# Side-chain replacements in a minibinder against RidA

A lone arginine stands among the acidic, polar and nonpolar residues of the site considered here, on the enamine deaminase RidA (YjgF/YER057c/UK114 family) from Sphingomonadaceae. The binder is a helical miniprotein of 76 residues.

Target sequence: MAEIERINPDTLPDAGAMGYSQVTTCTPGKMIFISGQVAWTPGGDPPPDNIAEQARLASANLGKALESAGAGPENIVSARAFVVDYTEEKGNAAFGPILEFLGGNQVAFTLIGCSALAAPDLMIEIEAIAVV

Starting binder sequence: SLSEAAQKFLKEAQEKFNEIFEDFLKTGENPEKELFELMKELLAEIDKEFPNKETDWLFNEILWMYIDTMKKVRNN

Modelled complex:
Amino acid sequence: MAEIERINPDTLPDAGAMGYSQVTTCTPGKMIFISGQVAWTPGGDPPPDNIAEQARLASANLGKALESAGAGPENIVSARAFVVDYTEEKGNAAFGPILEFLGGNQVAFTLIGCSALAAPDLMIEIEAIAVV
Amino acid sequence: SLSEAAQKFLKEAQEKFNEIFEDFLKTGENPEKELFELMKELLAEIDKEFPNKETDWLFNEILWMYIDTMKKVRNN
Repeated sequence: MAEIERINPDTLPDAGAMGYSQVTTCTPGKMIFISGQVAWTPGGDPPPDNIAEQARLASANLGKALESAGAGPENIVSARAFVVDYTEEKGNAAFGPILEFLGGNQVAFTLIGCSALAAPDLMIEIEAIAVV
Repeated sequence: SLSEAAQKFLKEAQEKFNEIFEDFLKTGENPEKELFELMKELLAEIDKEFPNKETDWLFNEILWMYIDTMKKVRNN
């Protein structure tokens, strides 16, 4: 199993206080690349009408994708979240559920605003890279 | 505009974060795991007890309380 290191150097702001790491490293292992997850279901249910619930569903879908590759949230080294028409409220509403899903594992993390995702009612997409 | 229940919830949440921080100041025991678990518990309570229209705002407020408290712990 690959070993993951999570680093917040003194020369950068302390991302750990915000729930993520400035840097992650890993020893060689099986790299797992996961497509961006959104608030969709196999049954085609409409996404929830708020970003907090969409982030929970997208995170749950990310968990299912990890599980299919023999991994869990503790194996994530890097993640990105894409928020449609970013505001601080939307970003914060989404980030709590993501942190909860990550279980205290502080990944390298990027959160970005965008104009749209693949469908007009999607508010957030989360992609990740993991290693085992 | 948040409901009266949501305002009470946020006041009680802030008191819980404050209590953990004060205990940290008194004992020196690292509170970071306890703070994280409190955040999780509060987010789960929001999902269970409040209508969808208030969820984003409440999550926003809880995240700020968690981050603010974590910053104070790490700067201490």

Structures and outcomes are computed rather than measured, with each change in binding reflecting how a predictive model rates the mutant's interface. Each mutant is made from, and compared with, the baseline, meaning the best design up to that point. All replacements are in the binder.

## 1. N52S

N52S, in helix 3, is expected to enhance affinity greatly and becomes the baseline. The starting design cannot be placed reliably on the target, whereas this mutant can, with S52 just grazing target D49, N50 and E53. Such marginal contacts do not explain so large a gain.

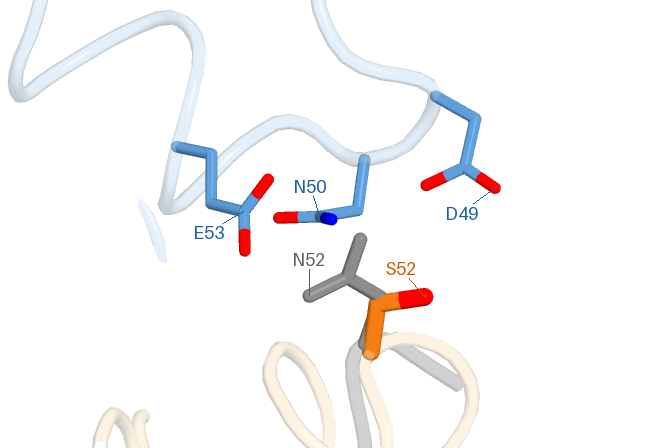
N52S beside target D49, N50 and E53, with the old side chain in gray, the new one in orange and target residues in blue. Dashes in these pictures mark polar contacts in a single prediction; the discussion ignores those that don't recur across predictions.

## 2. D56I

A large loss of affinity is predicted for D56I, which is discarded. In helix 3, D56 rests against target N50 and A93 and hydrogen-bonds to the backbone of target I51 and A52. Isoleucine's side chain cannot make these bonds, which probably explains why the mutant has no dependable binding mode.

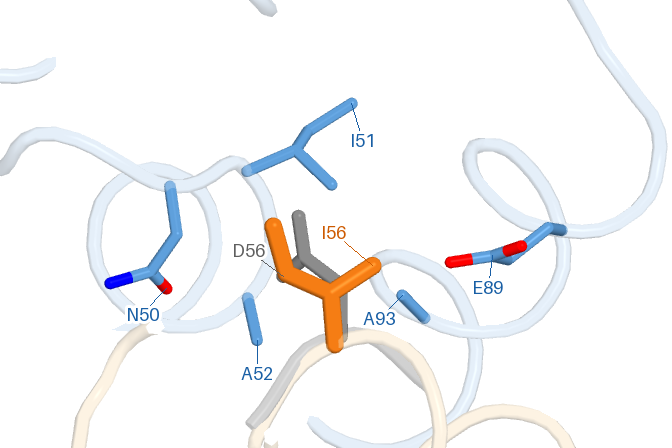
D56I laid onto the earlier design's pose, with target N50, I51, A52, E89 and A93.

## 3. N60S

N60S is expected to leave affinity essentially unchanged, so the baseline stands. N60, in helix 3, lies against target E89 and N92 and hydrogen-bonds to the latter. The shorter serine keeps that bond and the E89 contact, giving up only the packing against N92.

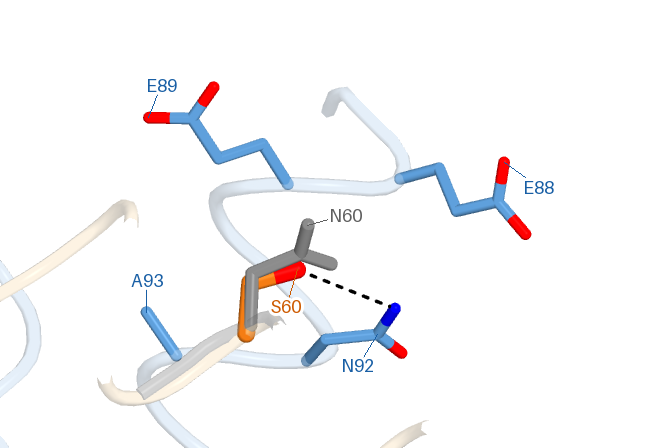
N60S with target E88, E89, N92 and A93.

## 4. F59Y

The helix 3 replacement F59Y is expected to enhance affinity and is carried forward. Both rings sit against target A52, R56, A93 and P97, but tyrosine also hydrogen-bonds to R56, the site's arginine. The gain plausibly comes from adding a polar bond while preserving the nonpolar fit.

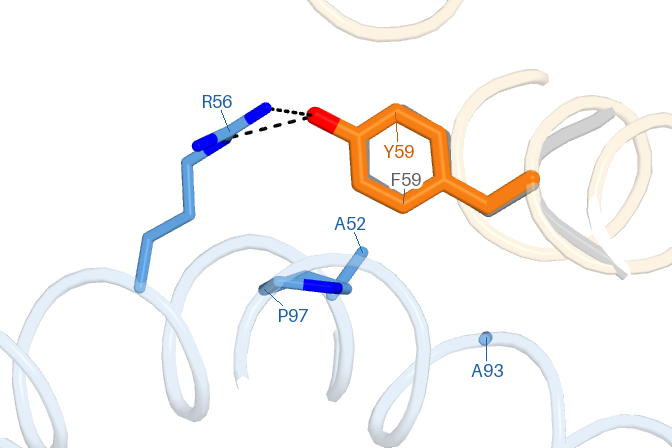
F59Y with target A52, R56, A93 and P97.

## 5. Y59D

With Y59D, predicted affinity falls sharply, and tyrosine stays. Where the ring had lain across target A52, R56, A93 and P97, the mutant yields no trustworthy arrangement. Aspartate could in principle pair with the arginine, but it is probably too short and too polar for this largely nonpolar patch.

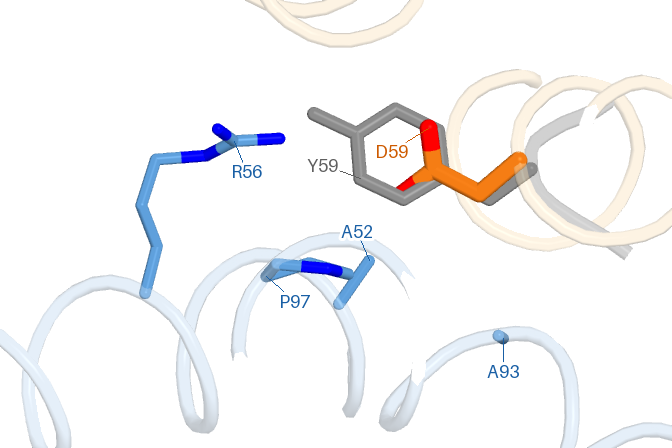
Y59D with target A52, R56, A93 and P97.

## 6. L63T

L63T is expected to reduce affinity and is set aside. L63, midway along helix 3, contacts target N92 and F95. Threonine loses F95, instead touching target N92 and G96 and hydrogen-bonding to the N92 backbone. Binder Y66 and I67 gain contacts with target L99 and F95, respectively, but these apparently cannot make up for leucine's hydrophobic fit.

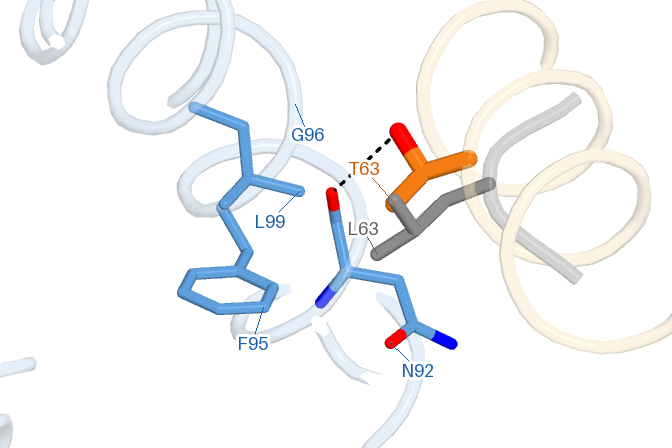
L63T with target N92, F95, G96 and L99.

## 7. Y59M

The Y59M mutant is expected to bind far more weakly and is not kept. Methionine still reaches target A52, A93 and P97, but loses both the packing and the hydrogen bond with target R56. Since phenylalanine also lies against that arginine, an aromatic ring seems to supply something that a flexible hydrophobic chain does not.

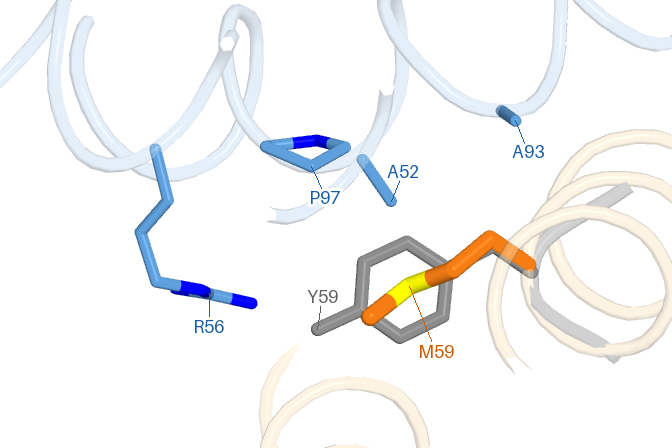
Y59M with target A52, R56, A93 and P97.

## 8. R74Y

Near the end of helix 3, R74Y is expected to reduce affinity severely, leaving the baseline as it is. R74 lies along target D14, G16 and A17 and forms a salt bridge with D14. With tyrosine, the binder's placement becomes uncertain, possibly because that charge pair anchors this end of the helix.

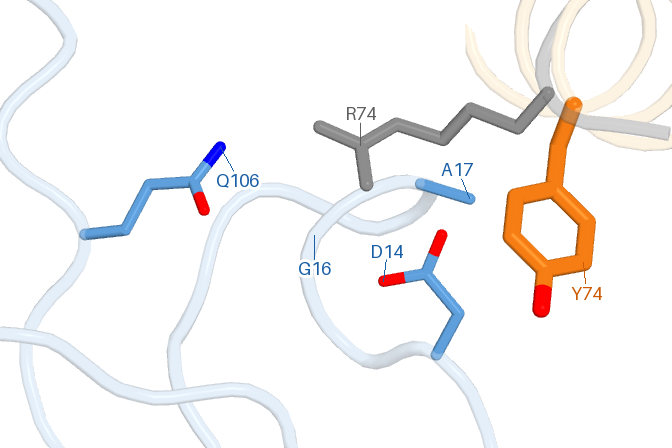
R74Y laid onto the earlier design's pose, with target D14, G16, A17 and Q106.

## 9. R74E

R74E brings a steep drop in expected affinity, so arginine is retained. Glutamate still touches target D14 and A17, but it loses target G16 and puts a negative charge beside D14 in place of the salt bridge. Together with the tyrosine mutant, this suggests a need for positive charge here.

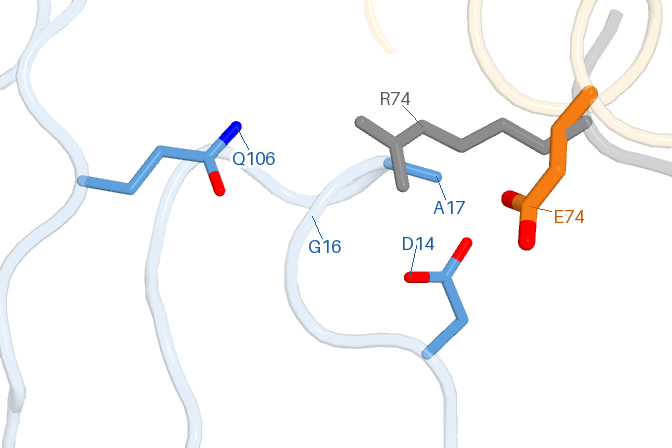
R74E with target D14, G16, A17 and Q106.

## 10. N60S

Made on the baseline that now carries Y59, N60S is expected to enhance affinity and is adopted. As before, serine keeps the contact with target E89 and the hydrogen bond to target N92 while shedding the packing against N92. Its effect may depend on the neighboring tyrosine, though the contacts do not show why.

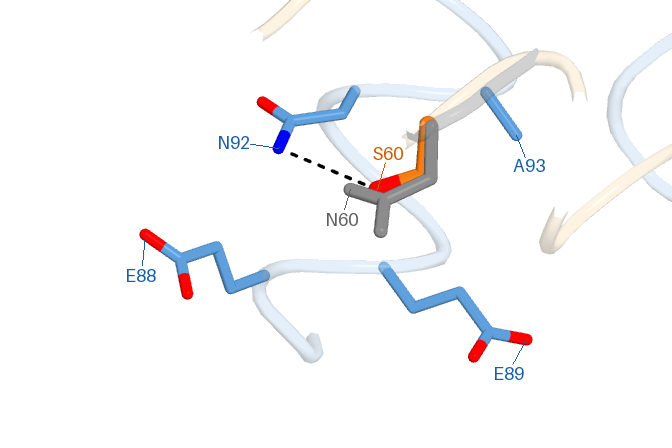
N60S with target E88, E89, N92 and A93.

## 11. L63N

Weaker binding is predicted for L63N, and leucine remains. Asparagine touches and hydrogen-bonds to target N92 but no longer reaches target F95. Binder S60 loses its own bond to N92, while binder D56 and S60 gain contacts with target I51 and A93, respectively. Both polar replacements at position 63 give up F95, which points to that hydrophobic contact as leucine's main contribution.

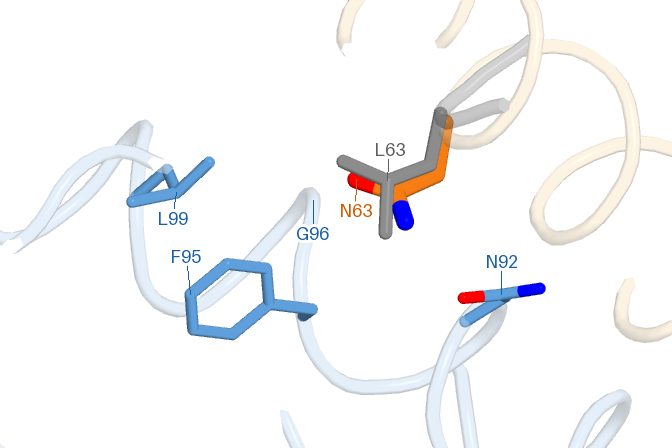
L63N with target N92, F95, G96 and L99.

## 12. S52K

S52K makes no appreciable difference to expected affinity and is not carried forward. Serine only skirts target D49, N50 and E53, whereas lysine lies against E53 and forms a salt bridge with it. A charge pair at the rim may add little because water competes for both partners.

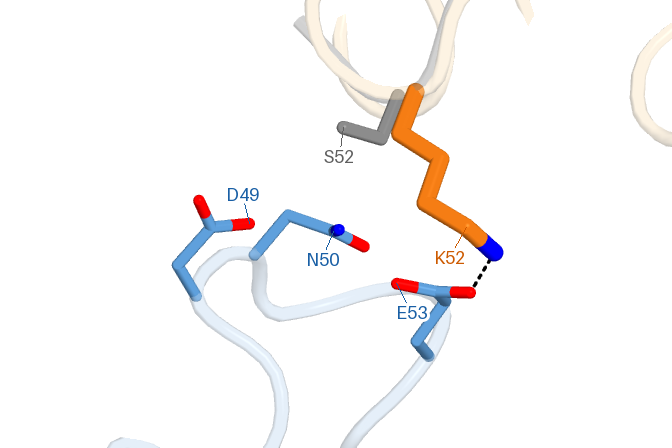
S52K with target D49, N50 and E53.

## 13. W64K

W64K, in helix 3, is expected to enhance affinity and joins the baseline. Tryptophan and lysine each make only glancing contact with target N92, so direct contacts do not account for the gain. Lysine may be better suited to a position outside the packed interface, near an acidic target surface.

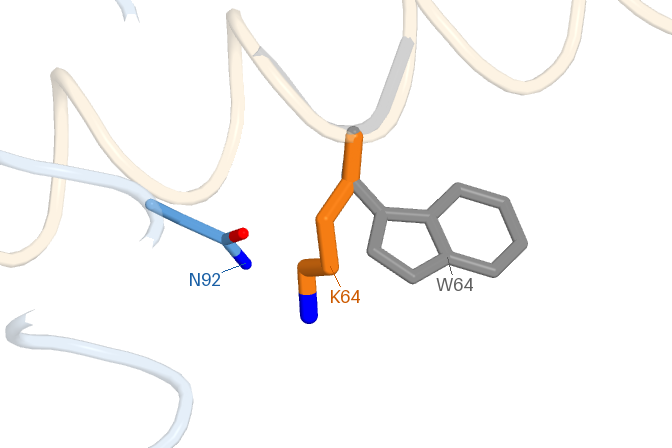
W64K with target N92.

## 14. W57K

Predicted affinity holds about steady with W57K, and the baseline keeps tryptophan. Either side chain at this helix 3 position leans on target E89, and lysine forms no salt bridge with it. The contact appears not to require an aromatic ring.

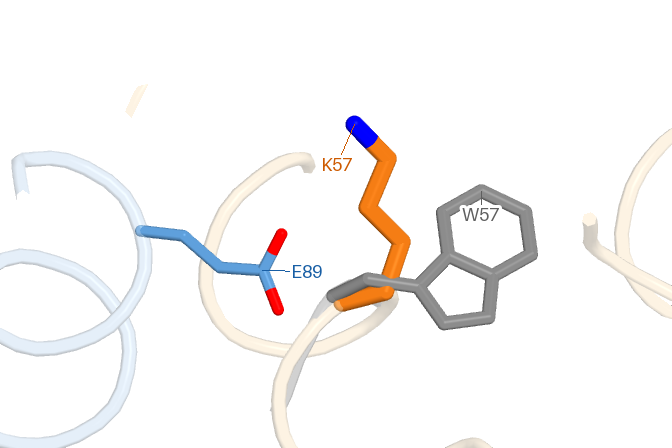
W57K with target E89.

## 15. T55V

The T55V mutant is expected to bind about as well as the baseline and is not adopted. Threonine and the similarly shaped valine, early in helix 3, both merely brush target N50 and A52. The threonine hydroxyl therefore seems to contribute little.

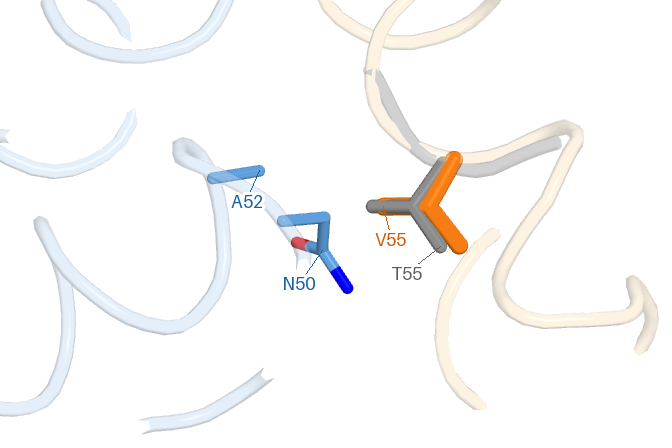
T55V with target N50 and A52.

## 16. M39Q

In helix 2, M39Q is expected to reduce affinity, so methionine stays. M39 lightly touches target G96 and L99, while glutamine makes no lasting contact with the target, although binder L63 gains one with G96. These small shifts explain little, but a polar amide may fit poorly beside the nonpolar part of the interface.

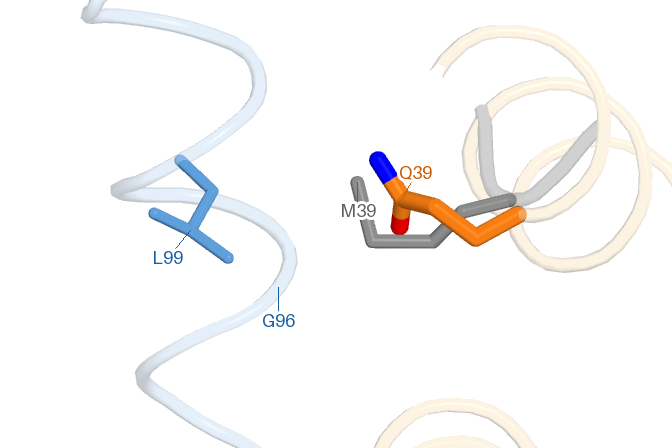
M39Q with target G96 and L99.

## The resulting design and what the target favors

The best design is the mutant from section 13, which combines N52S, F59Y, N60S and W64K. It is expected to have much higher affinity than the starting binder, and its interface is predicted with confidence.

Final binder sequence: SLSEAAQKFLKEAQEKFNEIFEDFLKTGENPEKELFELMKELLAEIDKEFPSKETDWLYSEILKMYIDTMKKVRNN

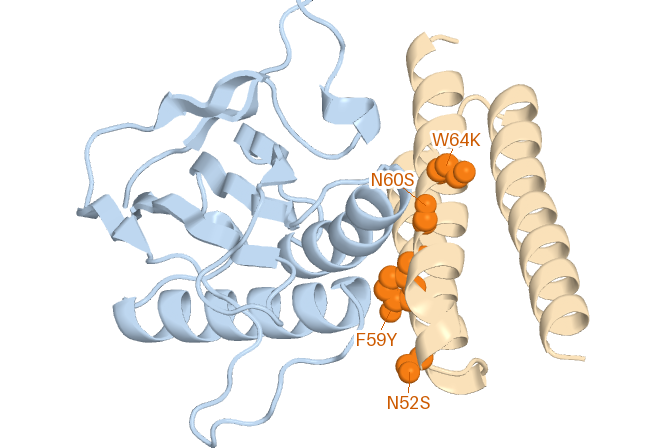
The whole final complex, with the target in pale blue, the binder in pale orange and side chains that differ from the start as orange spheres.

The predictions favor an interface carried by binder helix 3. It calls for aspartate at 56 to bond with the backbone of target I51 and A52, tyrosine at 59 to pack against and bond with target R56, leucine at 63 against target F95, and arginine at 74 opposite target D14. Alongside Y59, serine is preferred to asparagine at 60, next to target N92.

Other modelled contacts are untested by replacement. Binder I67 and M70 meet target M18 and A17, respectively. From helix 2, F36 covers target L99, G103 and G104, K40 touches target E100, L43 touches target G96, and D47 forms a salt bridge with target R56.

At the binder's margins, the predictions favor serine or lysine over asparagine at 52, lysine over tryptophan at 64 and methionine over glutamine at 39, while tolerating valine at 55 and lysine at 57. They argue against removing the carboxylate at 56, the ring at 59 or the positive charge at 74, and against trading hydrophobic packing at 63 for a hydrogen bond.